Designing a nanobody against a phage head closure protein

The target is a phage head closure protein from Bacillota, or possibly one domain of it: MTTSLDDVIKLLKLQKSKNEIGDTVEIPIPREVFAKKKSIRQSEFYQSQSSGLKPEIAFDIWEMDYENETQLEYENKTFKIIRTYSRNDEMLELICEGMSVNG

The starting binder is this nanobody: QVQLVESGGGLVQAGDSLTLSCAASGRTRIVLIFGWFRQHPGKEREFVASIIWSDGDTYYADSVKGRFTISRDDVKNMVYLQMNSLKPEDTAVYYCAANRSLFGGDSDSEYDYWGQGTQVTVSS

Computed backbone of the complex, before any changes:
Amino acid sequence: MTTSLDDVIKLLKLQKSKNEIGDTVEIPIPREVFAKKKSIRQSEFYQSQSSGLKPEIAFDIWEMDYENETQLEYENKTFKIIRTYSRNDEMLELICEGMSVNG
Amino acid sequence: QVQLVESGGGLVQAGDSLTLSCAASGRTRIVLIFGWFRQHPGKEREFVASIIWSDGDTYYADSVKGRFTISRDDVKNMVYLQMNSLKPEDTAVYYCAANRSLFGGDSDSEYDYWGQGTQVTVSS
Repeated sequence: MTTSLDDVIKLLKLQKSKNEIGDTVEIPIPREVFAKKKSIRQSEFYQSQSSGLKPEIAFDIWEMDYENETQLEYENKTFKIIRTYSRNDEMLELICEGMSVNG
Repeated sequence: QVQLVESGGGLVQAGDSLTLSCAASGRTRIVLIFGWFRQHPGKEREFVASIIWSDGDTYYADSVKGRFTISRDDVKNMVYLQMNSLKPEDTAVYYCAANRSLFGGDSDSEYDYWGQGTQVTVSS
């Protein structure tokens, strides 16, 4: 309940647009929120391996700051949010998998 | 902590259209994917359609592509299934479901929250 959120992440809302040749592309719209960086729990590691996923990092955030985003940026790296957990009435844990270099 | 309530089922004739609705309430911020599943009598539940809540991307089972459309209203926290060109083989109990993971959108074992279902019966 009194966990200190001493870091910042950018939650990315993906907005559909067209590139110069008419292909649909997604434009990330960032929003900064406070976060606490965490290691991946052993139980999450085992469950994710059965699904072929490779969770890399987790973040605790205030639930009120989360708007169902599927990507976030931290230290200039883009992560996919692959699962959410309720930590308590006020906080969520976001389980994240690394992505290709953000262009 | 997420409640789902389906509505809109009923008895229709082959070729008819029908729209199912799913009202979501509670801690809906944790949901990444909403889905529709159906269960034919004596069969296992099967995937129908899913939608990624944040961007609206949709996925469909082959048996319903081109006939069914999943959509959402993020203001009302509603998920819809528009069913066109209904066939007797579409007869089933239809379930709305919510998934906290961005994977397994076509797998019922990955969905954490389920509605009670609504019956759709298509007569020939």

The site spans several target strands and the loops and helical turns beside them. The binder's CDR1 loop lies against target E63, N68 and T84, CDR2 reaches toward target K16 and E26, and CDR3 pairs its backbone with the target strand at I82 and T84. Numbering runs sequentially along each chain and follows no antibody scheme.

All structures and binding outcomes here are computational estimates, and none has been measured. Each trial makes two swaps in the template, the best binder so far.

1. What happens with R29W and I30R in CDR1? R29 rests on target E63 and hydrogen-bonds to target Y66 and N68, while I30 touches target L92 and bonds through its backbone to target T84. Predicted affinity is lower, and the template stays. No reliable pose emerges, so we can only suspect that losing a charge beside E63, or adding one beside nonpolar L92, is costly.

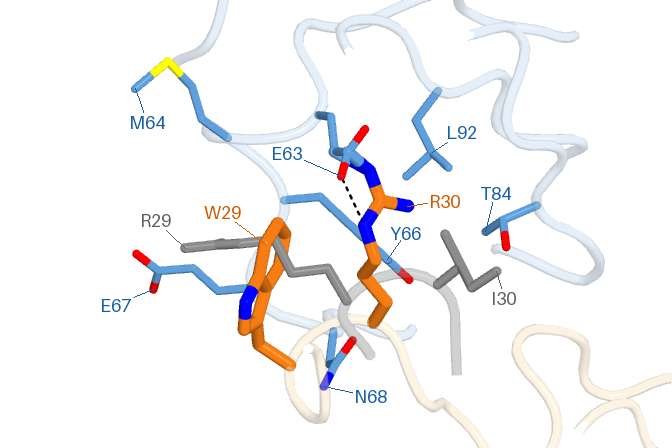
R29W and I30R, with old side chains gray, new ones orange, and target residues including E63, N68 and L92 blue. Dashes in these pictures mark polar contacts in a single prediction; the text follows the consensus of the predictions, so the two can differ.

2. How about R100L and S109E in CDR3? R100 hydrogen-bonds to the backbone of target T84, and S109 has no lasting partner. Predicted affinity is essentially unchanged, so neither swap is kept. Leucine preserves the backbone pairing, which apparently does not require arginine, though the other bond to T84 goes. So do S101's bond to target R83 and L102's packing against target I82.

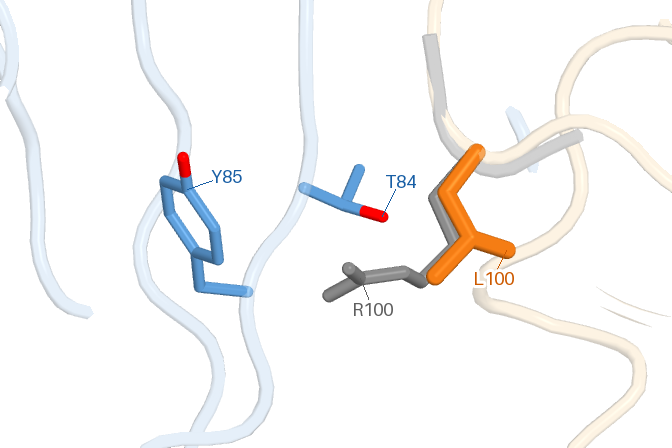
R100L beside target T84 and Y85.

3. What do D55E and D108P do? D55, in CDR2, sits near the like charge of target E26, while D108, in CDR3, has no regular contact. This design far outperforms the template in silico and replaces it. E55 lies against target L14 and T70 and hydrogen-bonds to T70. Elsewhere, R29 gains contact with target M64, and F103 leaves target R83. Glutamate's extra carbon plausibly carries the acid away from E26 to a better partner, although P108, still out of contact, might help by stiffening its loop.

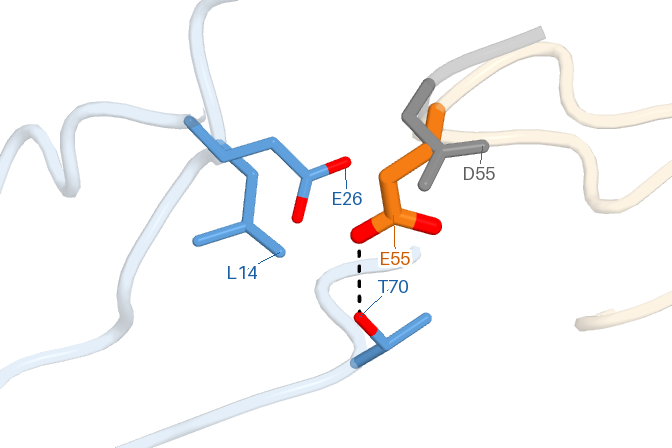
D55E among target L14, E26 and T70.

4. Where do I30H and D112Y take us? I30 touches target L92, and in this template CDR3's D112 forms a salt bridge with target R83. Predicted affinity is far lower, and we keep the template. The binder cannot be placed with confidence. A polar ring may suit L92 poorly, and tyrosine cannot make the salt bridge, so either swap could be responsible.

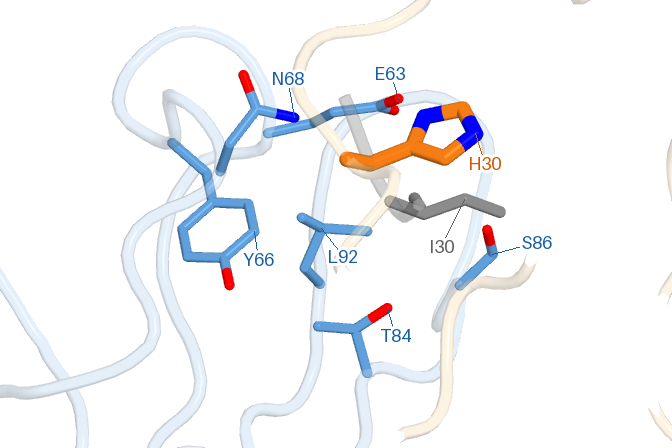
I30H with target E63, Y66, T84 and L92.

5. What would you expect from R100Q and S107D? R100 pairs with the backbone of target T84 and now lies near the positive target R83, while S107 has no steady partner. Predicted affinity is higher, and both swaps join E55 and P108 in the template. Q100 keeps the pairing and adds a hydrogen bond to T84's backbone, and F103 regains R83. Relief of repulsion may contribute. Uncharged leucine brought no gain earlier, though in another template, so glutamine's hydrogen bonding or D107 may also matter.

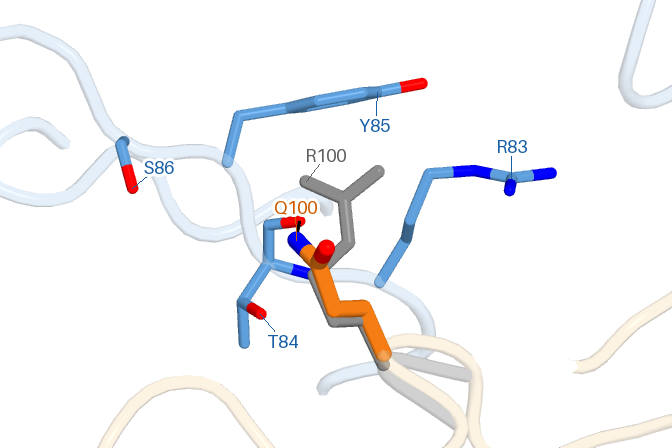
R100Q alongside target R83, T84, Y85 and S86.

6. How does the binder respond to I30Q and L102F? I30 meets target L92, while CDR3's L102 nestles among target T70, K80 and I82 and pairs with I82's backbone. The variant underperforms heavily in silico and is dropped. With no dependable pose, added polarity at 30 and added bulk at 102 are both plausible causes.

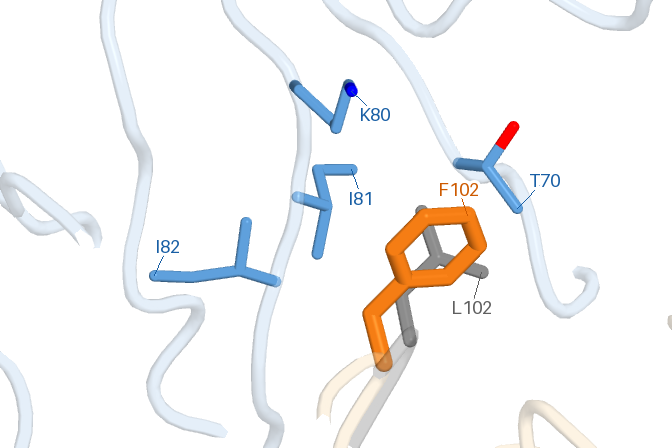
L102F overlaid on the template's pose, with target T70, K80 and I82.

7. What follows from R27Q and F103W? In CDR1, R27 forms a salt bridge with target E63, hydrogen-bonds to target S86 and N88, and touches target D89. In CDR3, F103 lies against target S51, L53 and R83. Predicted affinity is much lower, so the template stands. The binder shifts, leaving Q27 without a stable partner and W103 against target K38, S39, I40, I57 and A58. Losing the salt bridge may loosen the original pose, or the larger ring may favor another patch.

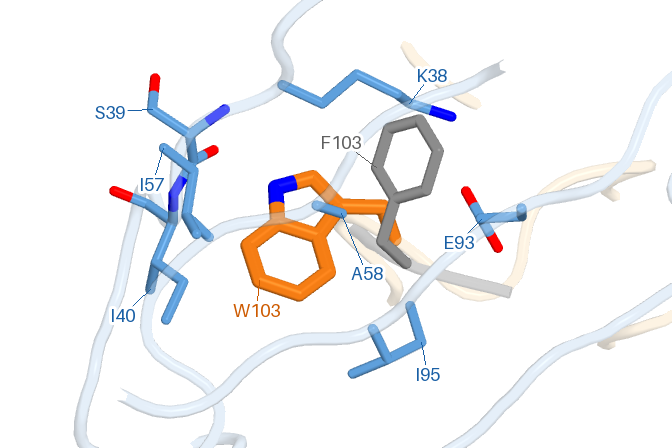
F103W with the template overlaid on the variant's pose, near target K38, S39, I40, I57 and A58.

8. And R27V with L102F? R27 supplies the salt bridge to target E63, and L102 sits between target T70, K80 and I82. In silico, this pair falls far below the template and is set aside. Its placement is uncertain. Valine lacks arginine's reach and charge, but L102F has appeared in another poor pair, so the effects cannot be separated.

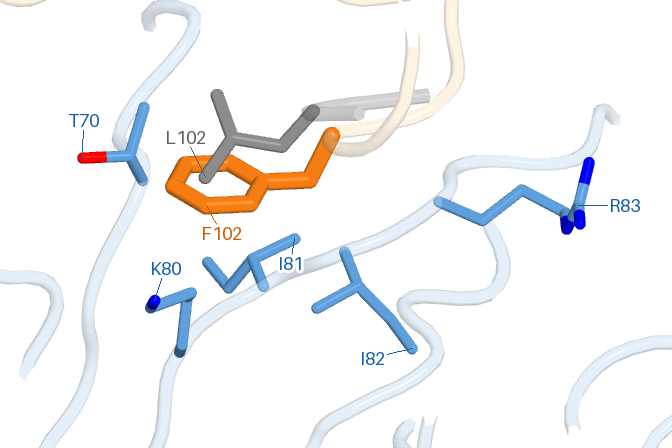
L102F laid onto the template's pose beside target T70, K80, I82 and R83.

9. What about two tyrosines, V31Y and E55Y? V31, in CDR1, bonds through its backbone to target N68, and E55 touches target L14 and hydrogen-bonds to target T70. Predicted affinity is far lower, and neither is kept. Y31 retains its backbone bond. Y55 still touches L14 and T70 and gains a backbone bond to target K16, but loses the T70 hydrogen bond. CDR1 picks up contacts with target E63 and N68, while R27 loses its bond to target N88. The lost bonds may outweigh the gains, though the contacts do not clearly explain so large a drop.

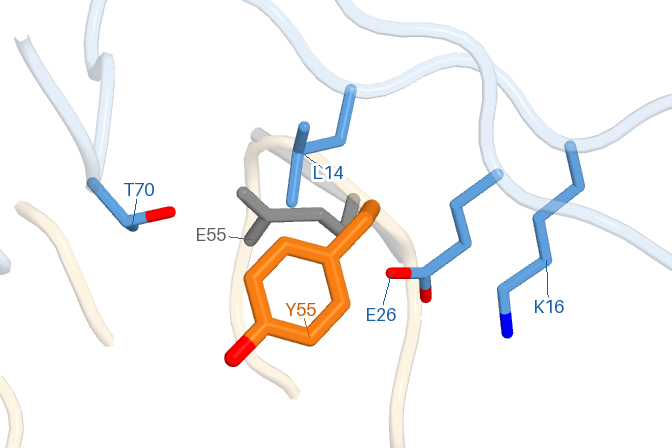
E55Y among target L14, K16, E26 and T70.

10. How do D57E and L102D fare? D57, in CDR2, forms a salt bridge with target K16 near target E26, and L102 rests on target T70, K80 and I82. They underperform by a wide margin in silico, leaving the template in place. No trustworthy pose results. Even with K80 nearby, aspartate probably pays heavily to shed water where leucine offered a nonpolar surface, and D57E may add to the cost.

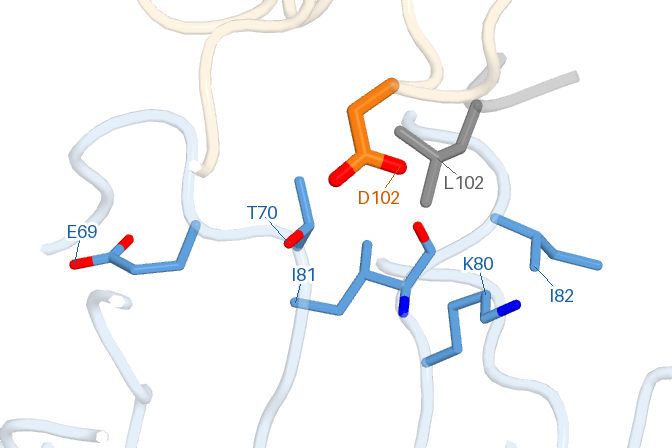
L102D overlaid on the template's pose, with target E69, T70, K80 and I82.

11. What comes of S54V and L102Y? S54, in CDR2, touches target N68, while L102 fits against target T70, K80 and I82. Predicted affinity is much lower, and the template is retained. The pose is unreliable, but tyrosine may crowd the leucine's space, and valine may suit polar N68 less well than serine does.

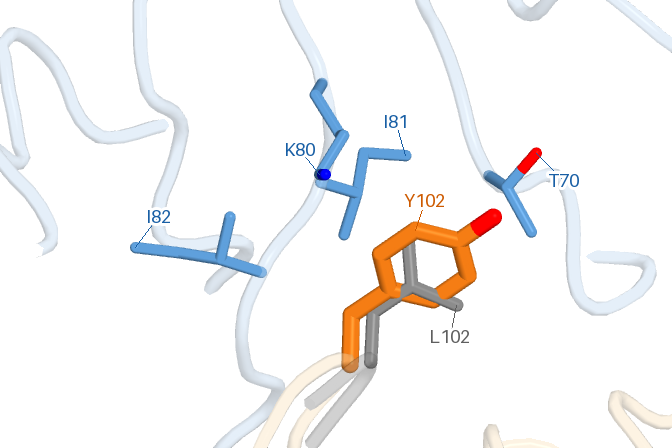
L102Y beside target T70, K80, I81 and I82.

12. What if we make D57M and L102M? D57 pairs with the charge of target K16, and L102 contacts target T70, K80 and I82. The design greatly underperforms in silico and is discarded. M57 has no persistent contact, while M102 keeps T70, I82 and the backbone pairing but loses K80. Other contacts rearrange, with gains at R27 and S54 and losses at T28, E55 and S101. The missing salt bridge and a looser fit at 102 could both contribute.

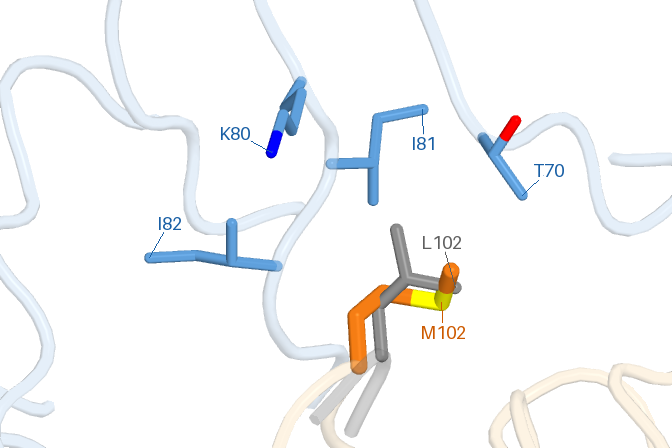
L102M with target T70, K80, I81 and I82.

13. What is your guess for L32D and L102W? L32, in CDR1, leans on target T84, and L102 meets the same target strand at K80 and I82. Predicted affinity is far below that of the template, which stays. No convincing pose is found. A charge replacing a nonpolar contact and a very large ring could each disturb the fit along this strand.

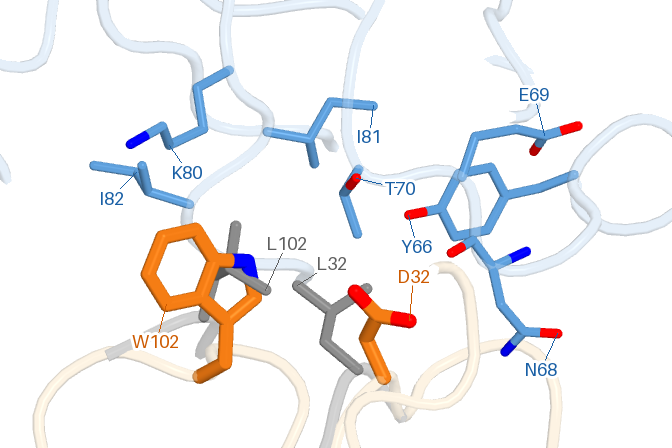
L102W and L32D on the template's pose, with target Y66, N68, T70, K80 and I82.

14. How do E55G and Q100R compare with the template? E55 touches target L14 and bonds to target T70, and Q100 bonds to the backbone of target T84. Much lower predicted affinity rules the pair out. G55 only grazes target L14 and K16, whereas R100 keeps the T84 bonds and adds contact with target Y85. That points toward the missing glutamate, although the restored positive charge may also count.

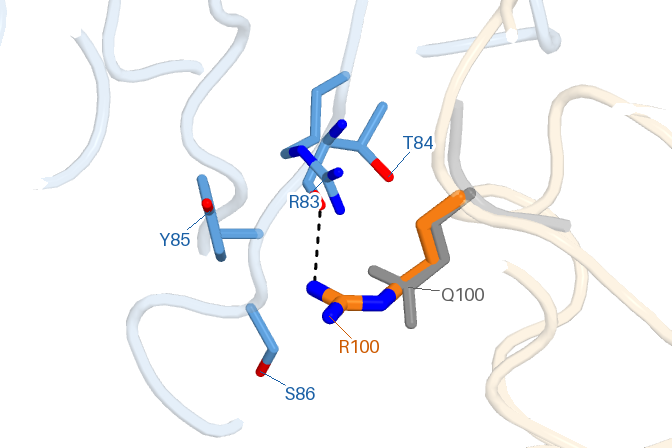
Q100R alongside target R83, T84, Y85 and S86.

15. What do the neighboring swaps S101W and L102Y bring? S101 hydrogen-bonds to target R83, and L102 pairs with target I82. The template far outperforms this variant in silico and remains. The binding arrangement is unresolved, but two large rings may keep CDR3 from lying close to the target strand.

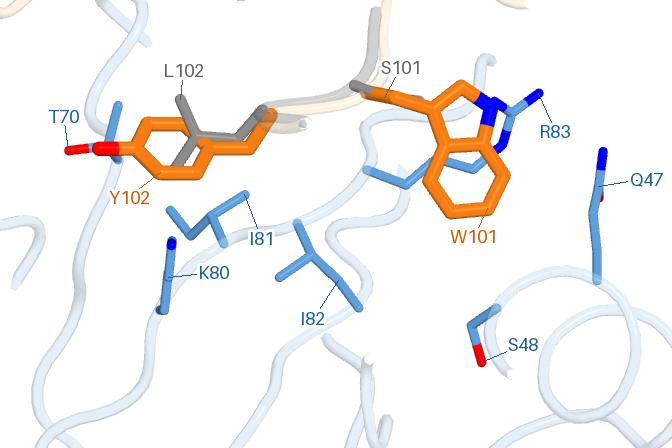
L102Y and S101W with target Q47, S48, T70, I82 and R83.

16. What happens to CDR1 with R27N and I30N? R27 reaches target E63, S86, N88 and D89, and I30 sits against target L92. Predicted affinity is far lower, so neither swap is carried forward. There is no secure pose to inspect. Asparagine is probably too short to replace arginine, whose charge it also lacks, and too polar to replace isoleucine.

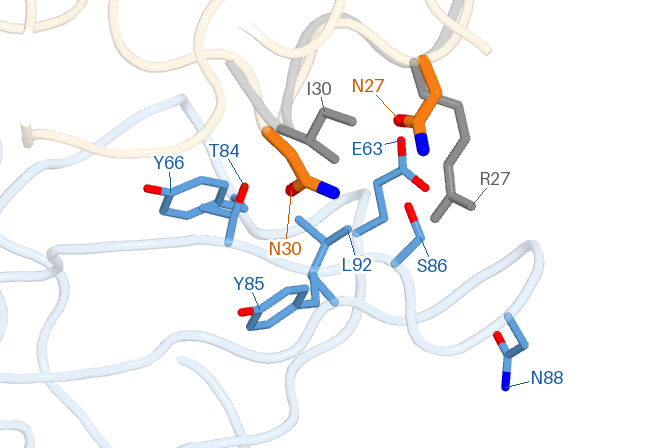
R27N and I30N overlaid on the template's pose, with target E63, S86, N88 and L92.

17. How much difference do E55D and S101N make? E55 contacts target L14 and T70, and S101 hydrogen-bonds to target R83. The variant underperforms markedly in silico, and the template holds. N101 keeps the bond and also rests against R83, but D55 loses L14 and T70 and again sits near target E26. T28 also loses its backbone bond to target N68. Together with trial 3, this suggests that the length of the acid at 55 matters.

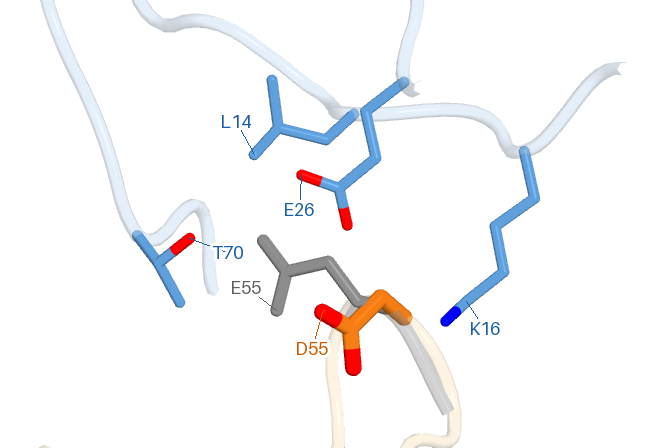
E55D among target L14, K16, E26 and T70.

The best design is the template from trial 5, carrying D55E, R100Q, S107D and D108P. Its predicted affinity is far higher than the starting binder's, and its interface is modelled with moderate confidence.

Its sequence is: QVQLVESGGGLVQAGDSLTLSCAASGRTRIVLIFGWFRQHPGKEREFVASIIWSEGDTYYADSVKGRFTISRDDVKNMVYLQMNSLKPEDTAVYYCAANQSLFGGDDPSEYDYWGQGTQVTVSS

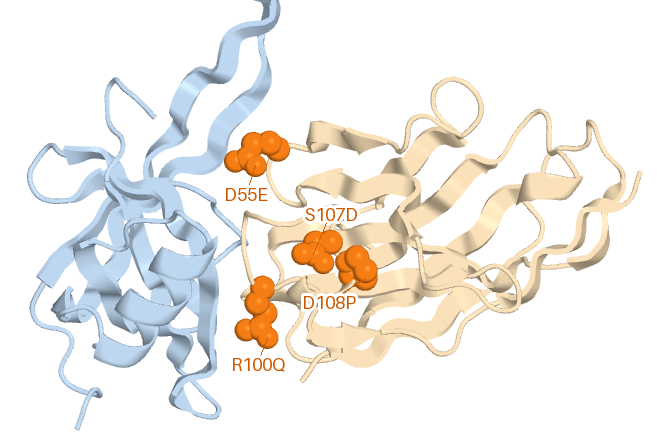
The final complex, with the target pale blue, the binder pale orange and the changed side chains as orange spheres.

So what does this target want? Every swap came with a partner, so preferences at single positions remain inferences. In CDR2, the predictions favor glutamate at 55, long enough to reach target L14 and T70 and able to hydrogen-bond there, with aspartate at 57 facing target K16. In CDR1, they favor arginines at 27 and 29 around target E63, and nonpolar side chains at 30 and 32 against target L92 and T84.

In CDR3, they favor backbone pairing with target I82 and T84, supported by neutral, polar Q100, small S101, leucine at 102 and phenylalanine at 103. D107 and P108 accompany the gains without steady target contacts. The predictions argue against aspartate, glycine or tyrosine at 55, polar residues at 30, loss of arginine at 27, and aromatic, acidic or even methionine replacements at 102.